# Reshaping a nanobody's interface with a BetR domain-containing protein

The target was a BetR domain-containing protein from Propionicimonas paludicola, possibly a single domain of it: MCAMRTNPTATTQRTAAHVRGLIASRNLSRAEVAAAIGMSEAAFGRRVRGQIPFNVDEVEKLAILFGVPASRFLEEVA

The starting binder was a nanobody (VHH): QVQLQESGGGLVQAGGSLRLSCVASGRGSILEQVVWFRQAPGKERKFVAAIAGSRTLYAESVKGRFTISRDNAKNTVHLQMNSLKPEDTAVYYCHSRIRGRRGHYWGKGTQVTVSS

Structure prediction before any mutation:
Amino acid sequence: MCAMRTNPTATTQRTAAHVRGLIASRNLSRAEVAAAIGMSEAAFGRRVRGQIPFNVDEVEKLAILFGVPASRFLEEVA
Amino acid sequence: QVQLQESGGGLVQAGGSLRLSCVASGRGSILEQVVWFRQAPGKERKFVAAIAGSRTLYAESVKGRFTISRDNAKNTVHLQMNSLKPEDTAVYYCHSRIRGRRGHYWGKGTQVTVSS
């Protein structure tokens, strides 16, 4: 019997989905984005898969890198 | 038609400086957010620096040596590159969102060559 894991919040999953979409639409790699925000690829991977939330400082760096307002990461996914 | 154009590249000796510029062509084209990338031959493209408003972001490898800045009056973004090293040799590209336009735009790139 496996230990129950806490599920990430819908907000965490939504933010991760936006980041994945922006990486693809900018034709960037996960490695490039991770480096730009000062994060290892492994740590970034956990966040873009929605397993761990981005913190507010990381969201701000992503907003600068992608040229979008930080609120974009909280919007409903279309 | 909107195009991004980089300038200021060239050949310089190690320890030298160059100043790159990124401008948008076309009436009413205002740069909102600019990212500089670079790509050395045979290597993957790497992030260098970004500016959005007054906020900036730098790759660790260039902190303290490169400065990204914005001249709103001329609708131009600059990358001041000091203490250049041979490993800074690459084609430098600007990538930008432009106010009132959909999508993102790439420049054609400017060559920076740093000799030993």

Numbering runs sequentially along each chain and follows no antibody scheme. Every structure and every change in binding described here was predicted, not measured.

The site was largely helical. On the target, Leu28, Ala36, Ile64 and Leu65 offered a nonpolar surface, accompanied by the charged Arg26, Glu32, Glu60 and Lys61 and the loop residues Asn27 and Gly67. The nanobody's CDR1 lay against target Leu65 and Gly67, CDR2 against the helix bearing Ile64, and CDR3 against Arg26. Its framework took part through Phe37, Arg45 and Phe47.

## Trial 1: H104S

With H104S present, the binder's predicted hold on the target tightened. His104, in CDR3, had rested against target Arg26 and hydrogen-bonded to it, whereas the serine only grazed Ser25 and Arg26. Binder Arg97 also came close to the like charge of Arg26. These contacts did not explain the improvement, though the imidazole ring may have been an awkward fit. H104S became the working design.

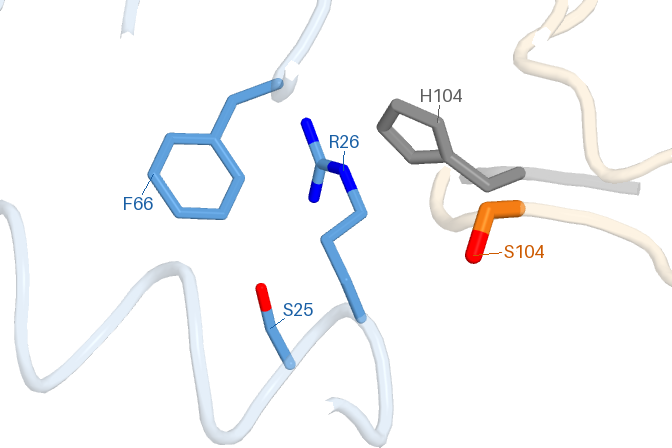
H104S beside target Ser25, Arg26 and Phe66, with the old side chain in gray, the new one in orange and target residues in blue. Only one of the repeated predictions is pictured each time, with dashes for its possible hydrogen bonds; some don't hold up in repeat predictions, and the text doesn't count them.

## Trial 2: G103E

The G103E form was predicted to grip the target about as tightly as the working design. Neither glycine nor glutamate made a lasting target contact from this CDR3 position, so the added charge apparently had no partner. Gly103 stayed.

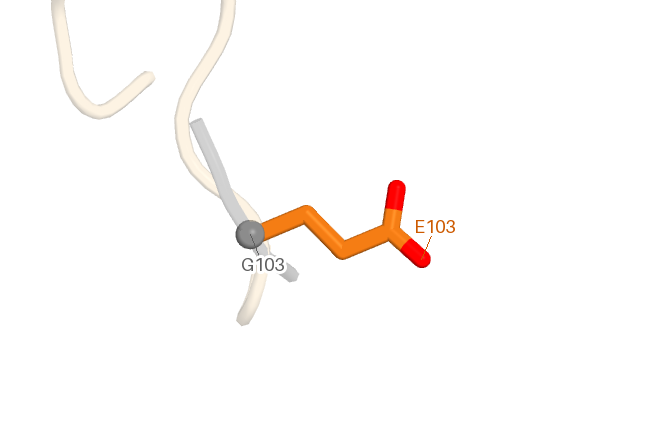
G103E, with no target residue near enough to be drawn.

## Trial 3: R97V

Swapping in R97V gave a stronger predicted binder. Arg97, in CDR3, had lain against target Arg26 and Gly67 and hydrogen-bonded to the Gly67 backbone, but this brought two positive charges together. Valine kept only the packing against Arg26, and binder Ser104 now settled against that residue too. Relief of the repulsion probably outweighed the lost hydrogen bond. R97V joined H104S in the working design.

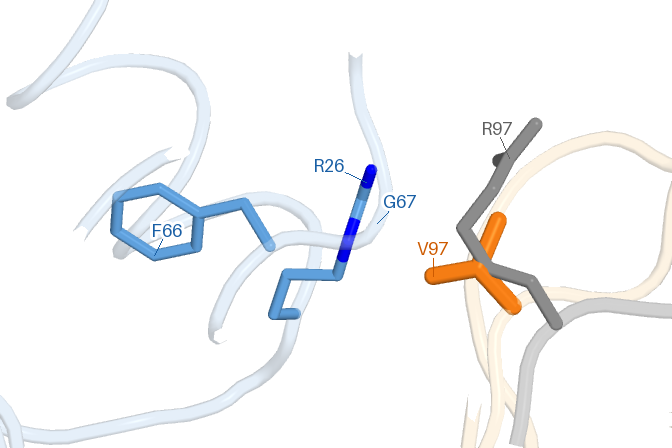
R97V with target Arg26, Phe66 and Gly67.

## Trial 4: T56R

For T56R, modelled binding was essentially unaltered. Thr56, in CDR2, had only brushed target Ile64, and the arginine found no consistent partner. Across the interface, binder His95 lost a hydrogen bond to the backbone of target Arg26 and Ser104 lost its packing there, at no evident cost. Thr56 was retained.

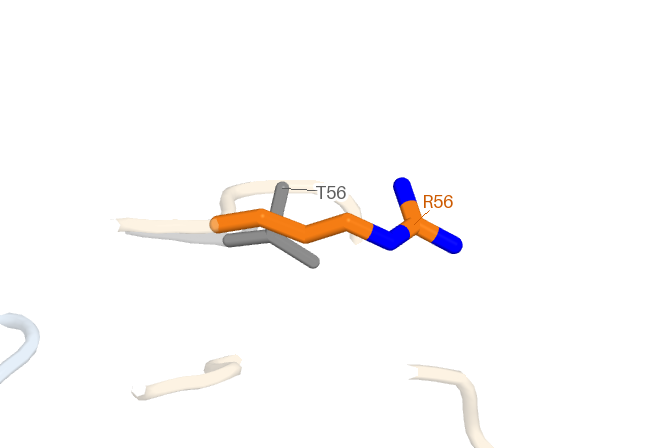
T56R, with no target residue within drawing distance.

## Trial 5: L57F

In the L57F variant, predicted recognition of the target was intact. Leu57, in CDR2, had leaned on target Lys61, and the larger phenylalanine reached Ile64 as well. Meanwhile binder Phe37 lost its contact with target Glu32. Either hydrophobic side chain seemed able to cover this part of the helix, and the working design kept leucine.

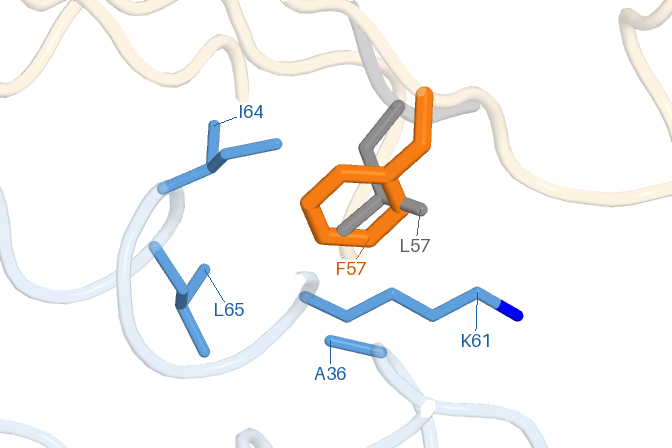
L57F among target Ala36, Lys61, Ile64 and Leu65.

## Trial 6: V97D

Once V97D was present, the binder's computed hold loosened. Aspartate preserved valine's packing against target Arg26 and added a salt bridge to it, while binder Gln33 gained a contact with target Phe66. A carboxylate must shed water to enter an interface, however, and the ion pair may not have repaid that cost. Valine had now outperformed both a positive and a negative residue here, and it stayed.

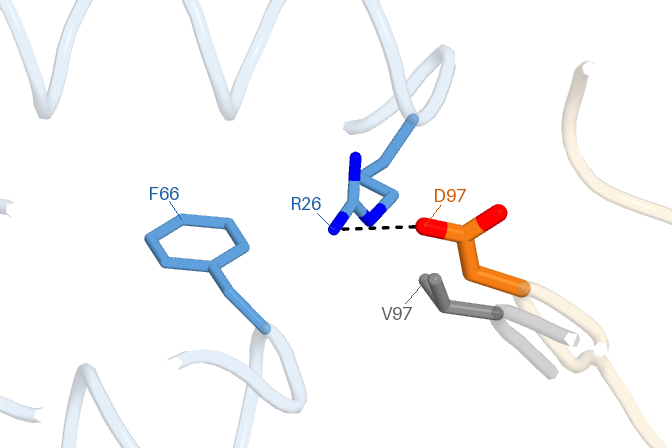
V97D next to target Arg26 and Phe66.

## Trial 7: S104E

The S104E form was predicted to grip the target far less tightly. In the working design, Ser104 lay against target Arg26 and hydrogen-bonded to its backbone. With glutamate the binder could not be placed reliably, leaving no new contacts to interpret. A carboxylate might be poorly accommodated near backbone carbonyls, even beside an arginine, but that remained conjecture. The substitution was dropped.

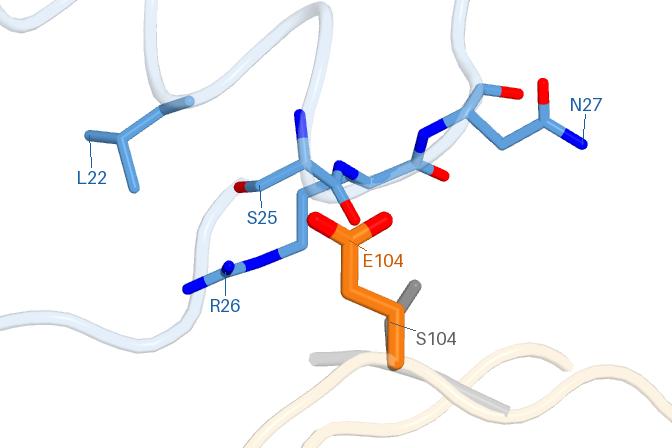
S104E laid onto the earlier design's pose, with target Leu22, Ser25, Arg26 and Asn27.

## Trial 8: A50Y

Introducing A50Y left a much weaker predicted binder. Ala50, in CDR2, had made only glancing contact with target Ile64. Tyrosine pressed against target Ala36 and Leu65, and the nanobody adopted a different pose. Most likely the ring had no room in the original arrangement, so its new contacts came at the expense of the overall fit. Ala50 stayed.

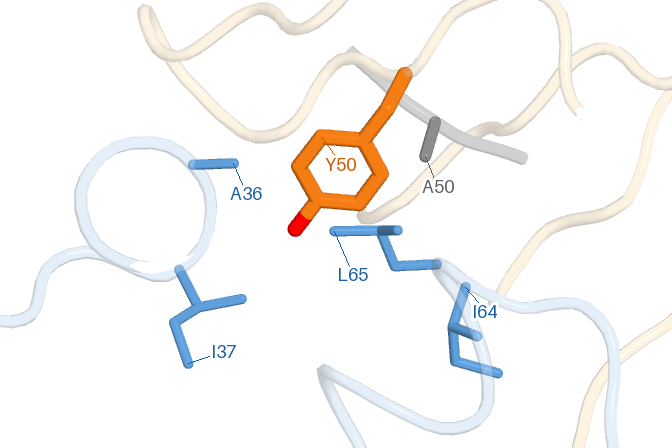
A50Y with target Ala36, Ile37, Ile64 and Leu65.

## Trial 9: V35I

Modelling V35I gave about the same binding as the working design. Val35, in CDR1, sat against target Leu65, and isoleucine did likewise, while binder Gln33 picked up a contact with target Phe66. The extra carbon preserved a nonpolar pairing without evident benefit, so valine was kept.

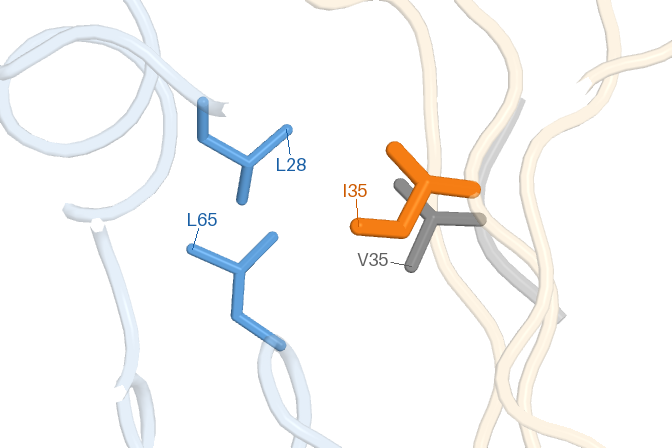
V35I beside target Leu28 and Leu65.

## Trial 10: L57Q

In the L57Q variant, predicted recognition was poorer. Glutamine still lay against target Lys61 and added a hydrogen bond to the backbone of target Ala36. Binder Phe37 lost contact with target Glu32, but that had also happened without penalty in L57F. The likelier cause was the polar amide, in a place that suited the nonpolar leucine and phenylalanine. Leu57 was retained.

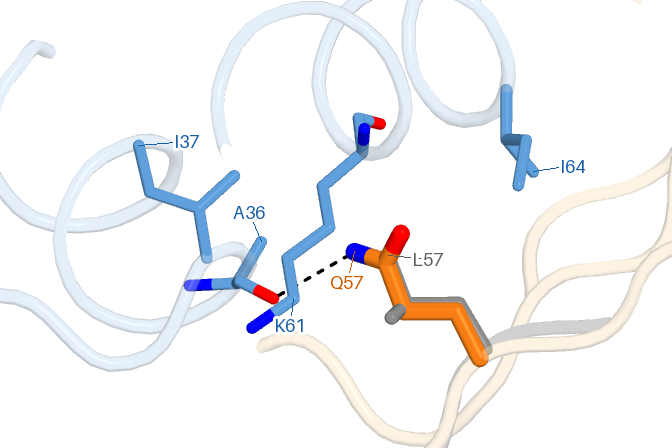
L57Q among target Ala36, Ile37, Lys61 and Ile64.

## Trial 11: T56E

With T56E in place, the binder's predicted hold stayed much the same. The threonine's slight contact with target Ile64 disappeared, and glutamate engaged nothing steadily. Binder His95 again lost its hydrogen bond to the target Arg26 backbone. Neither charge had mattered at position 56, which suggested a peripheral side chain, and the working design was unchanged.

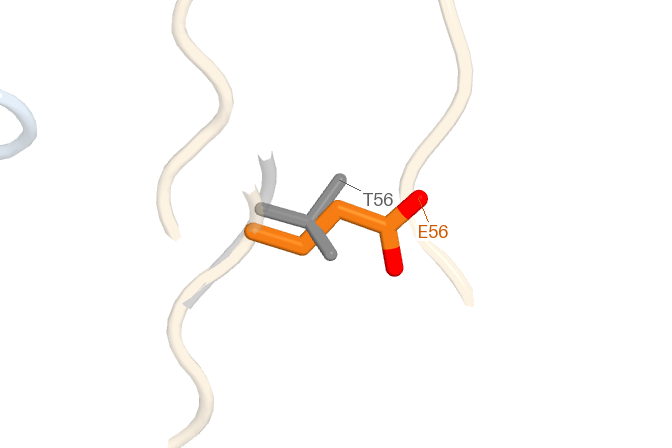
T56E, with no target residue close enough to appear.

## Trial 12: S104T

The S104T form gripped about as tightly in the prediction. Threonine kept the packing against target Arg26 but not serine's hydrogen bond to its backbone, and binder His95 lost both its hydrogen bond and its packing there. These individual contacts therefore seemed dispensable, and a small branched residue acceptable. Ser104 stayed.

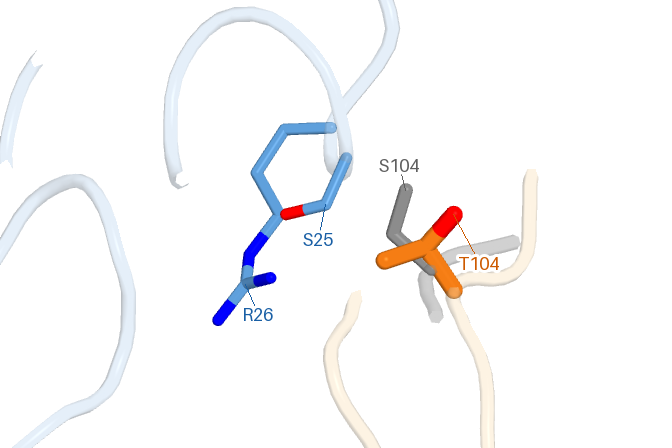
S104T next to target Ser25 and Arg26.

## Trial 13: T56Y

With T56Y swapped in, the nanobody was predicted to bind much like the working design. Tyrosine, for all its size, only skimmed target Ile64, as threonine had. Binder Leu57 gained contact with Ile64, while at target Arg26 the backbone hydrogen bond from His95 and the packing from Ser104 were lost. The substitution was not carried forward.

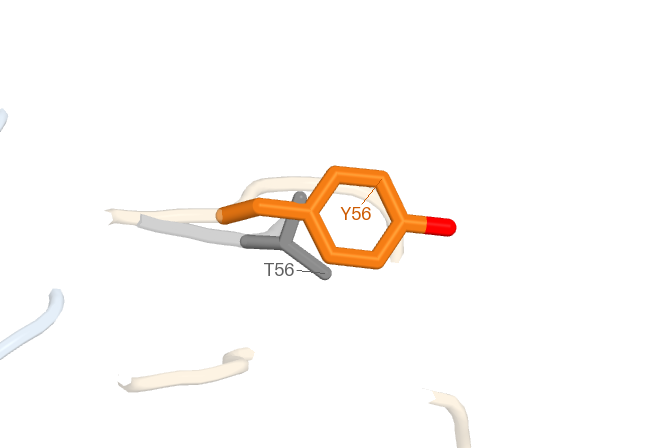
T56Y, with no target residue near enough to be shown.

## Trial 14: S104Q

The prediction for S104Q was essentially unaltered binding. Glutamine reproduced serine's packing and backbone hydrogen bond at target Arg26, although binder His95 lost its own bond to that backbone. Because glutamine is nearly the size of glutamate, the result pointed to charge, more than length, as the trouble with S104E. Serine was kept.

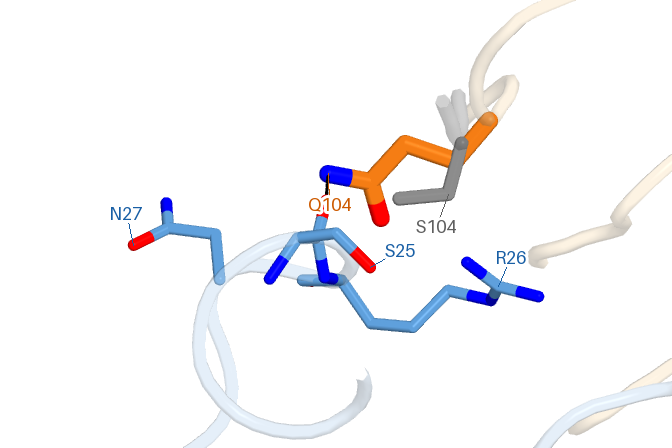
S104Q with target Ser25, Arg26 and Asn27.

## Trial 15: Q33E

In the Q33E variant, computed recognition of the target was poorer. Gln33, in CDR1, had hydrogen-bonded to the backbone of target Leu65 and rested on Gly67. Glutamate touched Leu65, Phe66 and Gly67 but made no such bond. Where a helix ends, its exposed carbonyls call for hydrogen-bond donors, so replacing an amide with a carboxylate probably spoiled the match. The substitution was set aside.

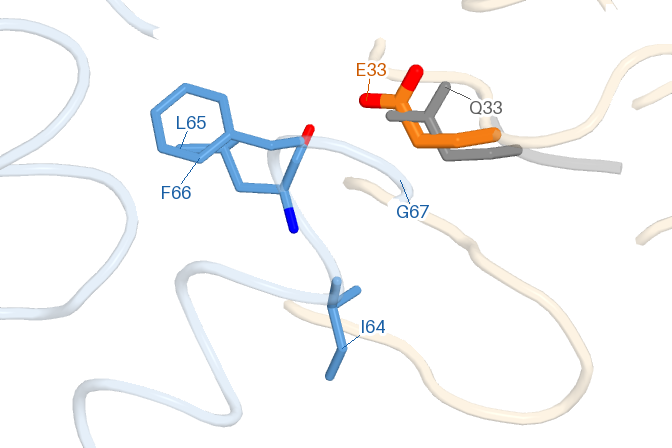
Q33E beside target Ile64, Leu65, Phe66 and Gly67.

## Trial 16: A50M

When A50M was present, the binder's predicted hold loosened sharply. Methionine packed against target Ile64 and Leu65, where alanine had scarcely reached Ile64, and binder Ser104 lost its packing against target Arg26. Although flexible and nonpolar, methionine fared badly just as tyrosine had, suggesting that bulk itself kept the surfaces from seating properly. Ala50 was retained.

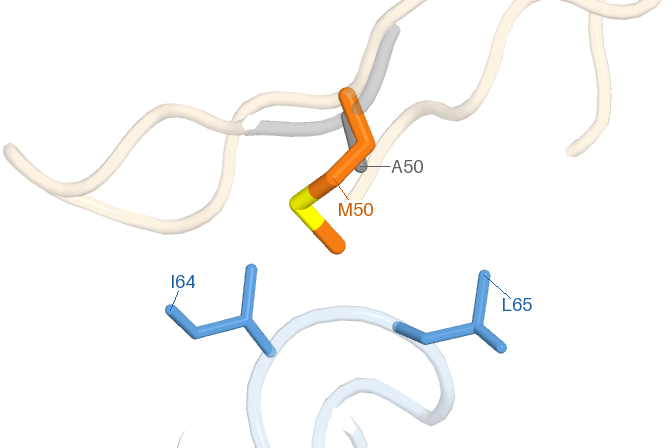
A50M with target Ile64 and Leu65.

## Trial 17: Q33N

Swapping in Q33N produced a stronger predicted binder. Asparagine, one methylene shorter, hydrogen-bonded to the backbones of both target Ile64 and Leu65, where glutamine had bonded only to Leu65, and it kept the contact with Gly67. The binder's Glu32 and Val97 now also met target Gly67, and its Leu57 reached Ile64, though Ser104 lost its packing against target Arg26. The shorter amide plausibly capped the helix end better and let neighbouring residues draw closer. Q33N entered the working design.

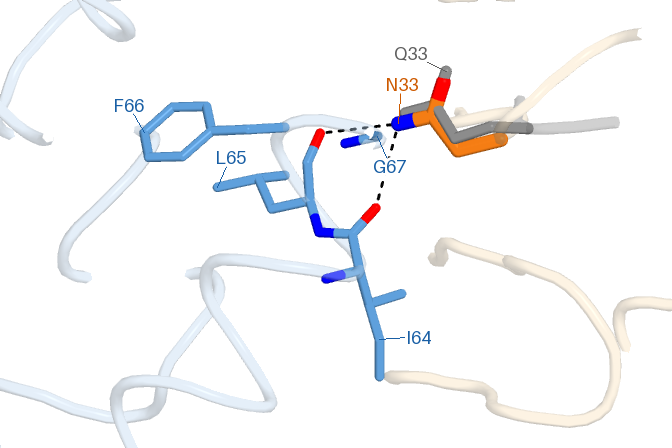
Q33N beside target Ile64, Leu65, Phe66 and Gly67.

## Trial 18: R102P

For R102P, computed binding was about the same. Neither arginine nor proline had a persistent target contact at this CDR3 position. Removing a charge and restricting the backbone both seemed tolerable in this stretch of the loop, and Arg102 stayed.

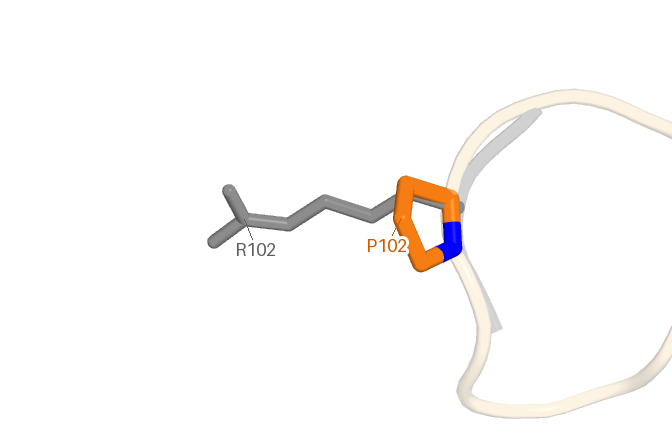
R102P, with no target residue close enough to be drawn.

## Trial 19: V35T

In the V35T variant, predicted recognition was poorer. Threonine has nearly valine's shape, with a hydroxyl in place of one methyl, yet the packing against target Leu65 dwindled to a light touch. Binder Val97 lost contact with target Gly67, while Ser104 regained packing and a backbone hydrogen bond at target Arg26. Since isoleucine had been tolerated, polarity against Leu65 was the likely fault. Val35 was kept.

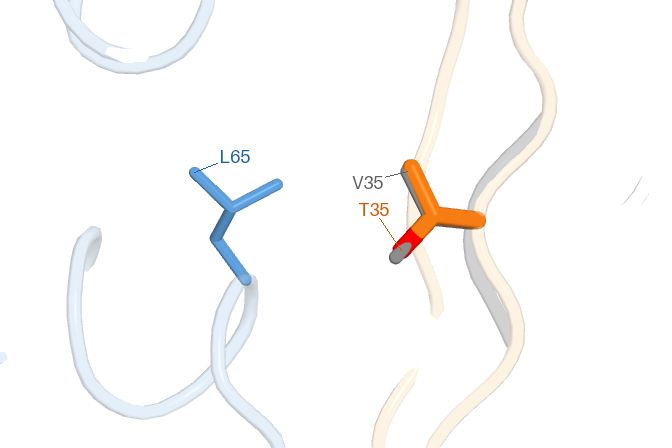
V35T next to target Leu65.

## The final design and what the target wants

The best design carried Q33N, R97V and H104S, had a confidently modelled interface, and was predicted to bind far better than the starting nanobody: QVQLQESGGGLVQAGGSLRLSCVASGRGSILENVVWFRQAPGKERKFVAAIAGSRTLYAESVKGRFTISRDNAKNTVHLQMNSLKPEDTAVYYCHSVIRGRRGSYWGKGTQVTVSS

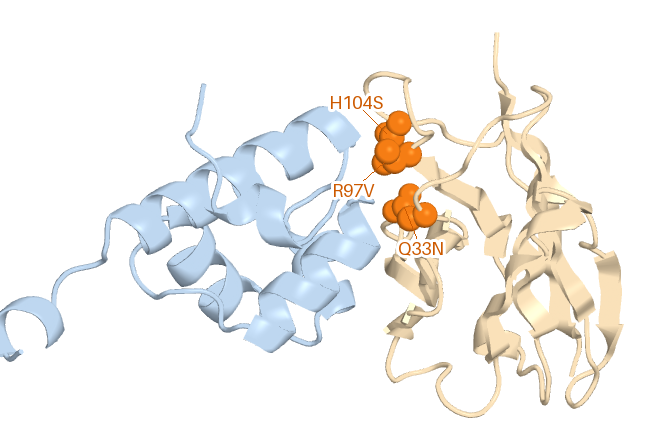
The whole final complex, with the target in pale blue, the binder in pale orange and the side chains changed by Q33N, R97V and H104S as orange spheres.

The predictions favored nonpolar cover for the target's hydrophobic surface. Binder Val35 and Phe47 met target Leu65, binder Ala52, Arg55 and Leu57 met Ile64, and binder Phe37 and Trp106 met Leu28. Framework Arg45 added a salt bridge to target Glu32 and a hydrogen bond to the Asn27 backbone. Of these binder positions only 35 and 57 were varied, and each accepted a larger hydrophobic residue but suffered with a polar one. Position 50 did best kept small, as alanine.

At binder position 33, the predictions favored a short, neutral amide that could bond to the backbone of target Ile64 and Leu65. Around target Arg26, where binder His95 also packed, they favored uncharged side chains: valine at 97, and serine, threonine or glutamine at 104. The substitutions tried at 56, 102 and 103 made little difference. For predicted binding, the things to avoid were bulk at 50, polarity at 35 and 57, either charge at 97, and a carboxylate at 33 or 104, even where the new residue made additional contacts.